The target is a GNAT family N-acetyltransferase from Bacillaceae, and the starting design is a 94-residue minibinder.

Target sequence: MNFWEREGFTISTEKQYLNLEVIHAFLSGDSYWARGISLDTVKKSIEKSSICFGLYEGNPVKEDAKQVGFARVISDFVRFAWIMDVFVLPEYRGLGLSKWMMETLTEESDLKNVKKMMLCTFDAHRLYEQYGFQSIDDPEIFMQRKK

Starting design: GVIHFVSPRVREAVEDVLRELAREVNPNARFSDDPDGNLLLEMSVEDYRRLMKAAEEAFENVDEEDERLVRALDSLLNVLYEEAESGPYRYRRQ

Co-folded model of the target and the binder:
Amino acid sequence: MNFWEREGFTISTEKQYLNLEVIHAFLSGDSYWARGISLDTVKKSIEKSSICFGLYEGNPVKEDAKQVGFARVISDFVRFAWIMDVFVLPEYRGLGLSKWMMETLTEESDLKNVKKMMLCTFDAHRLYEQYGFQSIDDPEIFMQRKK
Amino acid sequence: GVIHFVSPRVREAVEDVLRELAREVNPNARFSDDPDGNLLLEMSVEDYRRLMKAAEEAFENVDEEDERLVRALDSLLNVLYEEAESGPYRYRRQ
Repeated sequence: MNFWEREGFTISTEKQYLNLEVIHAFLSGDSYWARGISLDTVKKSIEKSSICFGLYEGNPVKEDAKQVGFARVISDFVRFAWIMDVFVLPEYRGLGLSKWMMETLTEESDLKNVKKMMLCTFDAHRLYEQYGFQSIDDPEIFMQRKK
Repeated sequence: GVIHFVSPRVREAVEDVLRELAREVNPNARFSDDPDGNLLLEMSVEDYRRLMKAAEEAFENVDEEDERLVRALDSLLNVLYEEAESGPYRYRRQ
């Protein structure tokens, strides 16, 4: 069981503790990248993610703890990881929880030796730079296909 | 403008430095309160980015012996980065 505790908060990689309603409400209603996403799409995204990080106030093993943050990762755990849907709920911002979640994610036993980790951010570059991320040198090698 | 939130959990710790830095970025920055005790800041996306940069510079230059200011700036940066990840300046206007 992968659990980390700090100052009354818990991070867990156990998908069984994820609160689908909290995650969906944030992604659909508050995020700039996933506004209007359906509950079914969120559920499937979580099921198909290689590892997810739930952030809780309290301990979800012992009690009905409140989920206050989230991140998910698509990865083969060897060559590539794509980090997505990182958030902390507004009431809990400013407490260093995003830093703690990134620290935990980058040192997690299946992820710490992955060859390349990637994410997208509009304005939080300095947060992620503290964990070894940098802007890509040659963005032209990335291509996209839209449906 | 964009409306940004600072929750009651951290407001006391960051409000003074936030107000000071925001005024340096834009003397016309507008602050208000909501019924839940959140501090609201109305600021353009461009001024918000300048605020983030100003906070980063303040943190880099702070006297490490001034523990209250170090903690206030660290908490402020956490607020600004976490708000930026959620896109406060694009979606909170609705």

All structures here are computed, and each effect on binding is a judgement from how a prediction model rated the interface, not a measurement.

The binder's third helix lies along the target's Arg93 to Lys99 stretch and reaches target Ala124 to Tyr128. Its second helix faces target Asp123 and Arg126, an early loop meets target Glu91 and Tyr92, and its tail rests by target Tyr32. Each round mutates the parent sequence, the best design so far. Residues belong to the binder unless marked as the target's.

## Round 1

What does E56I+E82K+Q94N do to the starting design?

Result: It is predicted to bind far worse, with no reliable placement on the target. Glu56 formed a salt bridge with target Arg126, while Glu82 hydrogen-bonded to target Ser98 and the Gly94 backbone. Lysine beside target Arg93 plausibly brings repulsion, though the mutations cannot be separated. Gln94 had no stable contact.

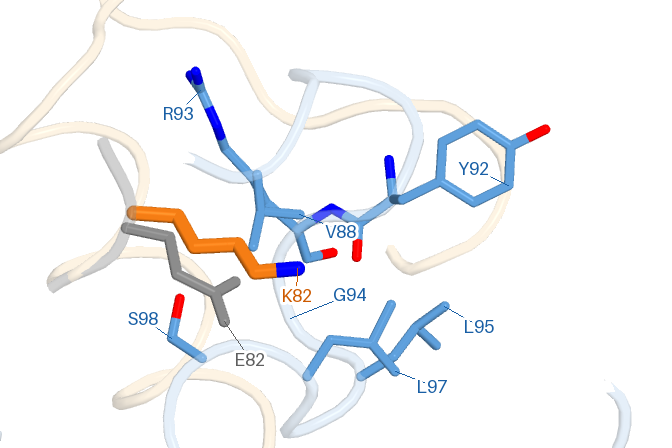
E82K, overlaid on the earlier pose near target Arg93, Gly94 and Ser98, with the old side chain gray, the new one orange and target residues blue. Dashes in these pictures mark polar contacts in a single prediction; the text goes by what most predictions agree on, which may be fewer bonds.

## Round 2

How does Y81S+Y91W fare?

Result: The modelled interaction gets weaker. In the third helix, Tyr81 lay against target Ala124, Arg126 and Leu127, a surface that little serine hardly reaches. In the tail, tryptophan loses Tyr91's contact with target Tyr32. Either loss of aromatic packing could contribute.

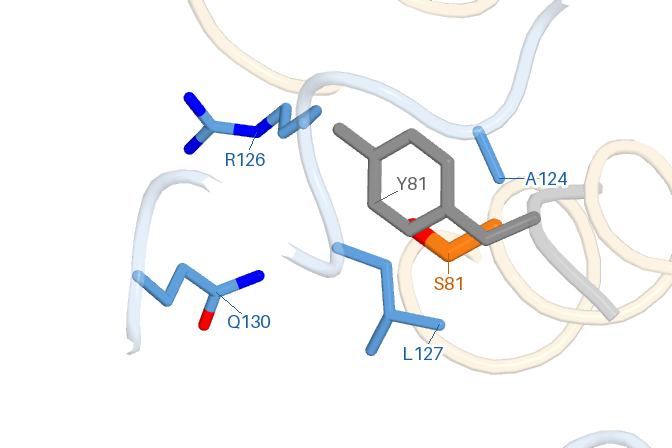
Y81S beside target Ala124, Arg126 and Leu127.

## Round 3

Is E60M+E82L+Y91F expected to help or hurt?

Result: It is expected to hurt. Methionine gives up Glu60's salt bridge with target Arg126, and Phe91 leaves target Tyr32. Leucine still touches target Arg93 but cannot make Glu82's side-chain hydrogen bonds. Links to target Lys99 also vanish, and new bonds to the target's Gly94 backbone apparently do not compensate.

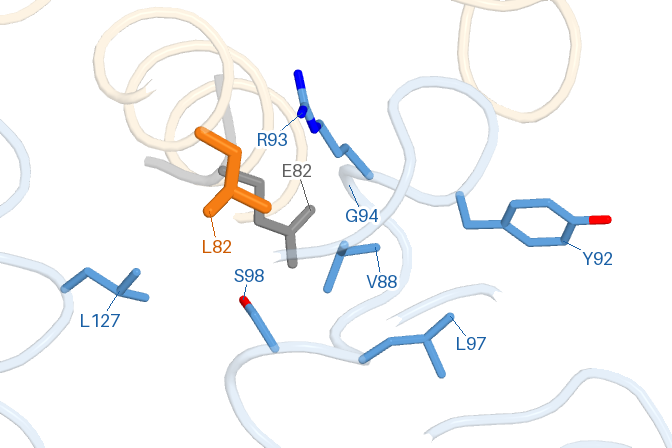
E82L among target Arg93, Gly94, Leu97 and Ser98.

## Round 4

What happens with E56H+R90E?

Result: The variant scores far below the parent sequence and finds no dependable pose. Histidine removes the acid paired with target Arg126. In the tail, Arg90 rested against target Tyr32 and Phe122, and glutamate may suit those rings poorly, since aromatic faces favor positive charge.

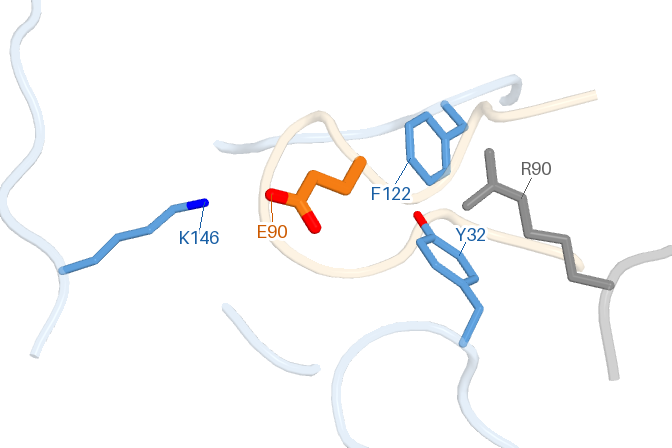
R90E, overlaid on the earlier pose near target Tyr32 and Phe122.

## Round 5

How do the neighboring mutations Y81K+E82S affect the design?

Result: Predicted binding is much worse, and the binder's position becomes uncertain. Lysine replaces a ring with a positive charge beside target Arg126. Serine is probably too short to reach Glu82's partners around target Ser98.

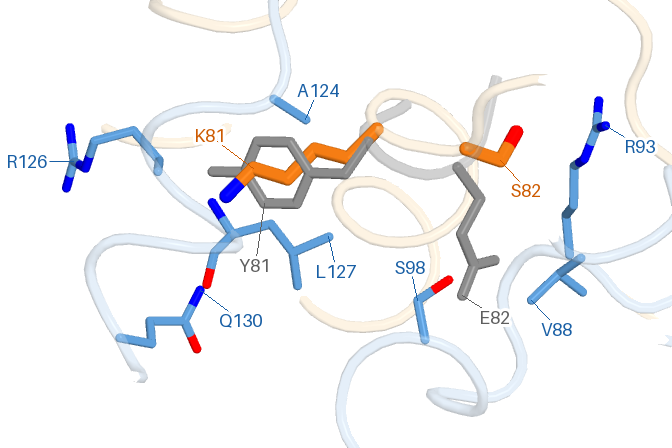
Y81K+E82S, overlaid on the earlier pose near target Arg93, Ser98, Arg126 and Leu127.

## Round 6

Where does E60T+D74E+E82L land?

Result: It scores far below the parent sequence, without a trustworthy pose. Threonine cannot keep Glu60's salt bridge to target Arg126, and Glu82's hydrogen-bonding group is gone. D74E lengthens the acid paired with target Lys99. Leu82 retained a pose in round 3, so its companions probably add to this larger drop.

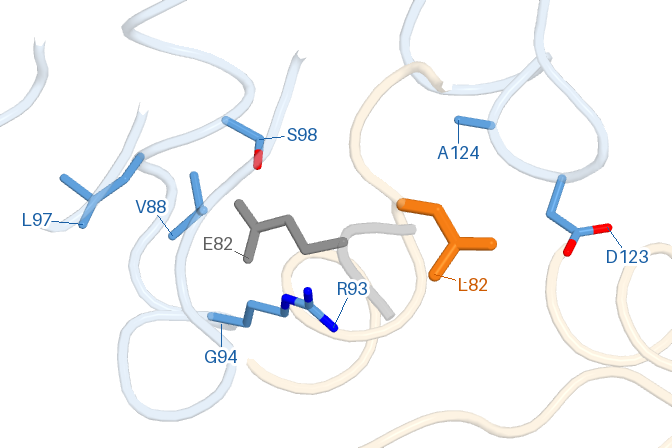
E82L near target Arg93, Gly94 and Ser98.

## Round 7

What follows from E82H+S86E, both in the third helix?

Result: The modelled interaction weakens sharply, leaving no credible arrangement. Histidine lacks the charge and shape of Glu82. Ser86 sat against target Phe26 and hydrogen-bonded to target Arg93, where a longer glutamate may be crowded.

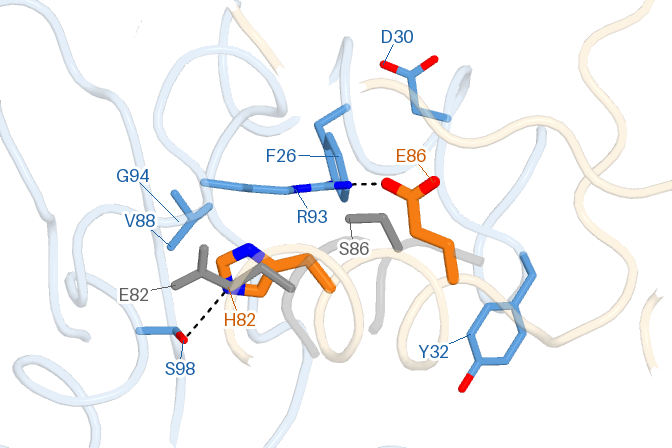
E82H+S86E near target Phe26, Asp30, Arg93 and Ser98.

## Round 8

Does R49S+E82M+R92L change the prediction?

Result: Yes, it is expected to hurt badly, and the binder cannot be placed with confidence. Serine removes the second helix's salt bridge from Arg49 to target Asp123. Methionine has roughly the reach of Glu82 but is a poor hydrogen-bond acceptor. Arg92 had no regular partner.

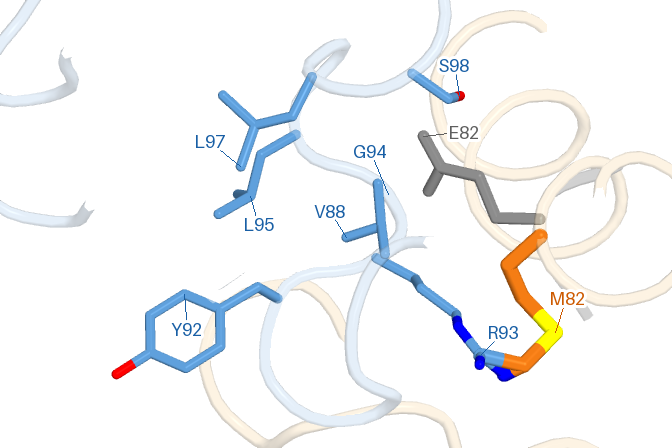
E82M near target Arg93, Gly94 and Ser98.

## Round 9

What is the effect of E83M+E85A in the third helix?

Result: Predicted binding is about the same. Methionine drops Glu83's salt bridge with target Arg93. Alanine gives up Glu85's hydrogen bonds to target Thr121 and Tyr128 and only brushes the surrounding residues. These polar contacts look dispensable, or are offset by new packing from Phe5 and Ala84. The starting design remains the parent sequence.

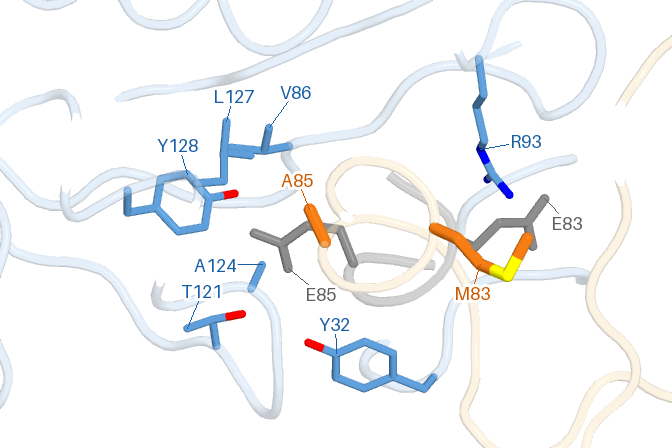
E83M+E85A near target Arg93, Thr121 and Tyr128.

## Round 10

How does S7A+E56Y+S75V compare?

Result: It scores level with the parent sequence and is not kept. Ala7 still touches target Glu91 without serine's hydrogen bond, and Val75 sits more firmly against target Gly94. Tyr56 lies on target Arg126 with no salt bridge, which suggests that position 56 need not be acidic.

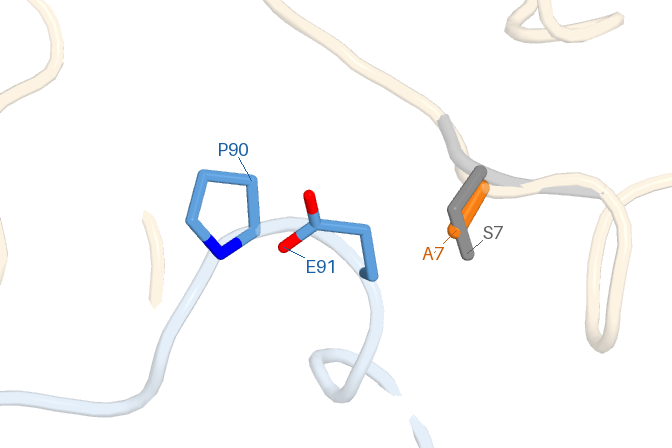
S7A beside target Pro90 and Glu91.

## Round 11

What comes of P8K+V45I, in the early loop and second helix?

Result: The design is predicted to bind better and becomes the parent sequence. Neither position contacts the target consistently, before or after, so any explanation is indirect. Phe5 now meets target Pro90, and Glu82 adds a bond to the target's Leu97 backbone, while Glu83 loses its salt bridge to target Arg93. The binder may have settled slightly differently.

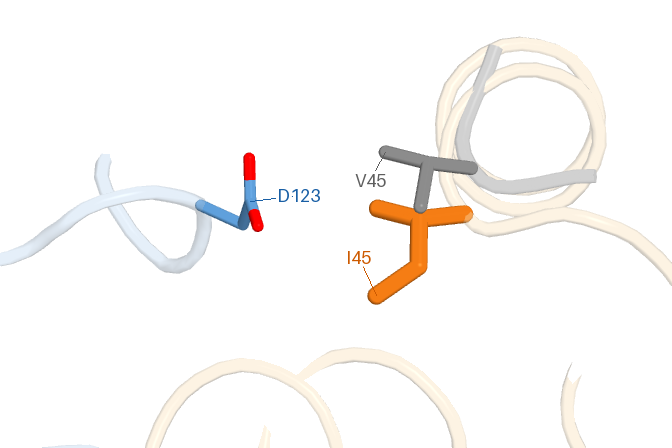
V45I near target Asp123.

## Round 12

Is R49Y+Y81A expected to help or hurt?

Result: It is expected to hurt greatly. Tyrosine only grazes target Asp123, where Arg49 made a salt bridge. Alanine leaves the surface of target Arg126 and Leu127 largely uncovered, much as serine did. Glu83 regains its salt bridge, evidently too little to make up for these losses.

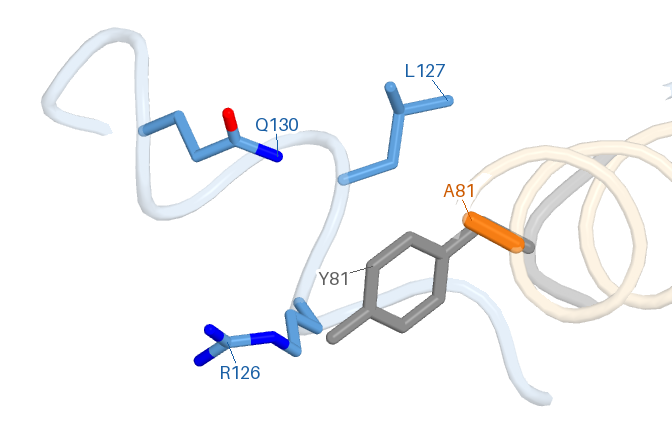
Y81A beside target Arg126, Leu127 and Gln130.

## Round 13

What does F5L+E82K+E85D do?

Result: The modelled interaction gets far weaker, with no settled pose. Leucine shrinks the first-strand side chain touching target Pro90, and aspartate shortens the one bonded to target Thr121 and Tyr128. As in round 1, Lys82 puts a positive charge where glutamate accepted hydrogen bonds from the target's backbone, making it a likely culprit.

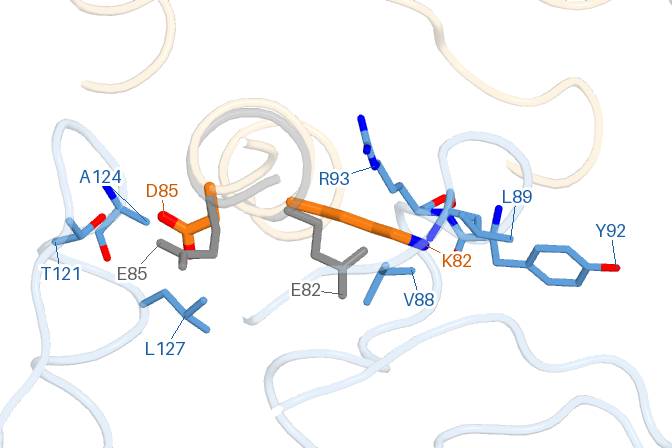
E82K+E85D, overlaid on the earlier pose near target Arg93, Thr121 and Ala124.

## Round 14

How does E83Q+P88D+R90F fare?

Result: It scores above the parent sequence and replaces it. Pro88 had no lasting contact, but Asp88 lies against target Phe26 and Asp30 and forms a salt bridge with target Arg93. Phe90 meets target Tyr32 and Phe122, which Arg90 no longer held, and Gly87 makes a backbone hydrogen bond with target Tyr32. Position 83 still only skims target Arg93. A better-anchored tail is a plausible reason, though no mutation is isolated.

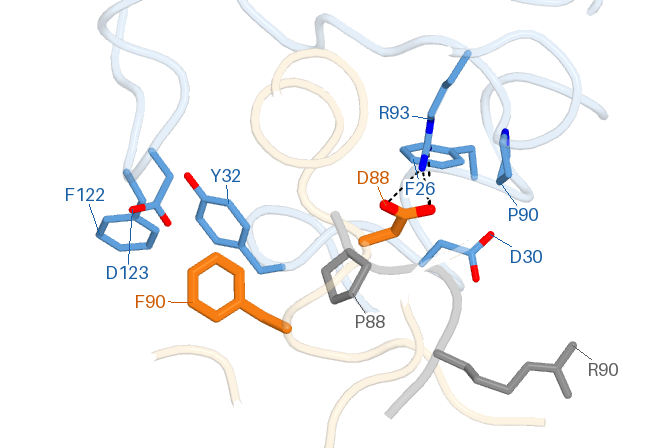
P88D+R90F near target Phe26, Tyr32, Arg93 and Phe122, with the old binder overlaid on the new pose.

## Round 15

What happens with H4L+D33E+E85A?

Result: Binding is predicted to improve, and these mutations are carried forward. Positions 4 and 33, both in strands, make no steady contact. Ala85 nestles against target Tyr128 in place of a glutamate bonded to target Ser98 and Tyr128, and Tyr89 now touches target Tyr32. Alanine may avoid the cost of burying a charge, but it brought no net gain in round 9, so the credit is uncertain.

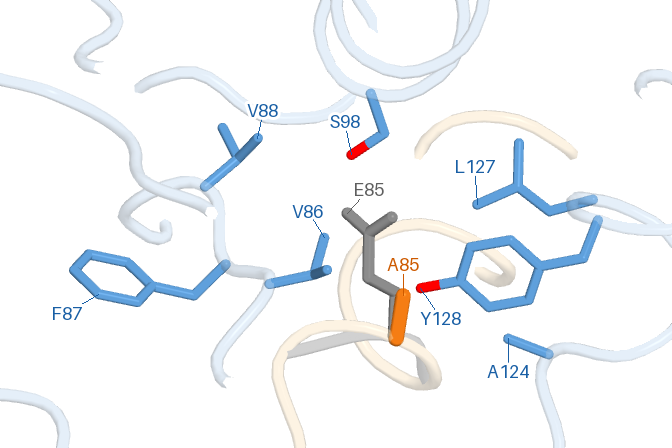
E85A among target Val86, Ser98, Leu127 and Tyr128.

## Round 16

Does N28G+D36E+F90R change the prediction?

Result: Hardly at all, so the parent sequence stands. Loop positions 28 and 36 have no stable target partners. Arg90 rests on target Tyr32 and Phe122, a contact Phe90 did not sustain in the parent sequence. Phenylalanine therefore seems unnecessary for keeping the round 14 gain.

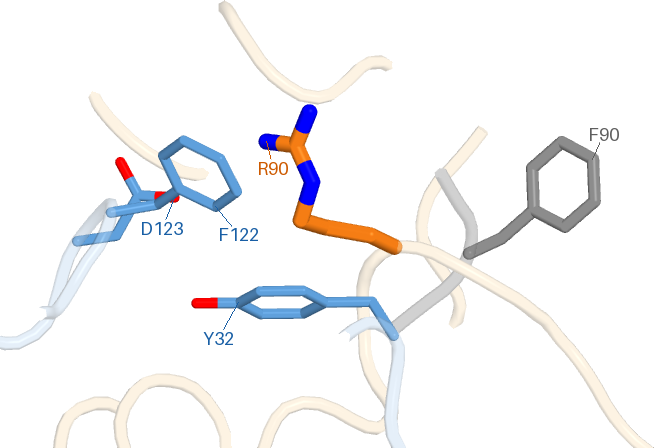
F90R beside target Tyr32 and Phe122.

## Round 17

Where does V10S+Y81F+E82R land?

Result: It is predicted to bind much worse and has no convincing pose. Serine removes Val10's nonpolar contact with target Gly94 and Leu95. Phenylalanine keeps the ring at 81, whereas Arg82 brings bulk and positive charge next to target Arg93. That charge reversal is the likeliest cause, though it is not tested alone.

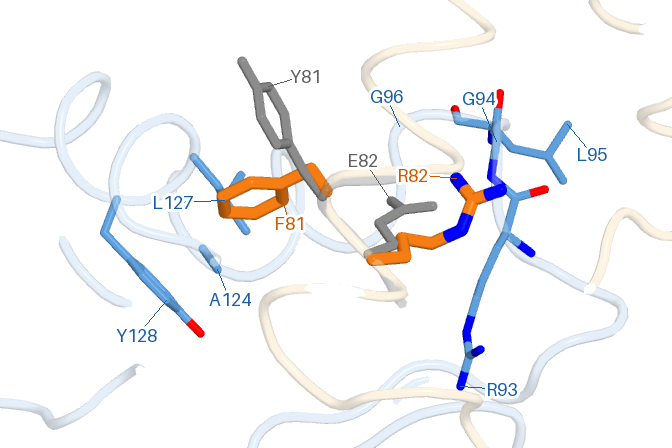
Y81F+E82R, overlaid on the earlier pose near target Arg93, Gly94 and Leu127.

## Round 18

What is the effect of R9M+I45V+R92E?

Result: The modelled interaction is essentially unchanged, and the variant is not kept. Met9 stays against target Tyr92 but loses arginine's hydrogen bonds and its salt bridge to target Glu57. Glu92 removes a like-charge encounter with target Arg35, possibly offsetting that loss. Val45 gives up only a faint touch on target Asp123.

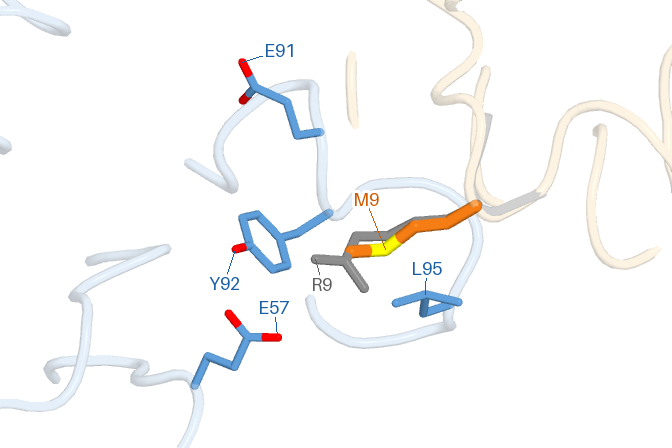
R9M near target Glu57, Glu91 and Tyr92.

## What the predictions favor

The best design comes from round 15 and is predicted to bind far better than the start, with a confidently modelled interface. It carries H4L+P8K+D33E+V45I+E83Q+E85A+P88D+R90F.

Final design: GVILFVSKRVREAVEDVLRELAREVNPNARFSEDPDGNLLLEMSIEDYRRLMKAAEEAFENVDEEDERLVRALDSLLNVLYEQAASGDYFYRRQ

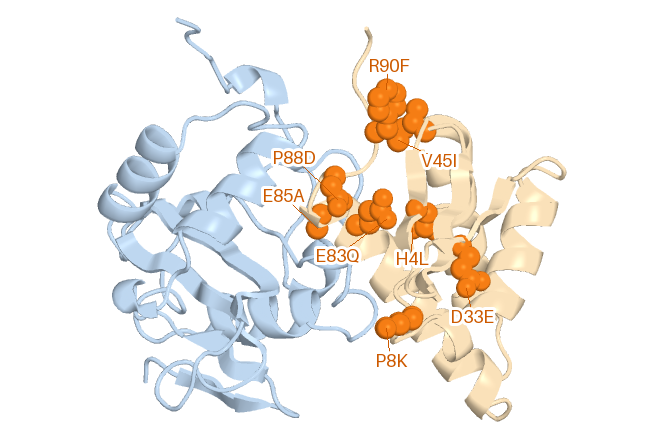
The final complex, with the target pale blue, the binder pale orange and side chains that differ from the start as orange spheres.

Mutations always came in groups, so the lessons rest on recurring patterns. Most clearly, the predictions favor glutamate at 82, accepting hydrogen bonds from the backbone of target Gly94, Leu97 and Ser98. Every variant replacing it scores lower, whether the substitute is basic, nonpolar or small. They also favor a large ring at 81 over target Arg126 and Leu127, and arginine at 49 facing target Asp123. Acids at 60 and 74 complement target Arg126 and Lys99, although the evidence for them is weaker.

Toward the tail, the favored combination has alanine at 85 against target Tyr128, small Ser86 by target Phe26, and aspartate at 88 paired with target Arg93. Position 90 accepts arginine or phenylalanine, and positions 7, 9, 56 and 83 can lose polar contacts with little predicted net cost. Above all, the predictions argue against replacing Glu82, shrinking Tyr81 or removing the positive charge at 49.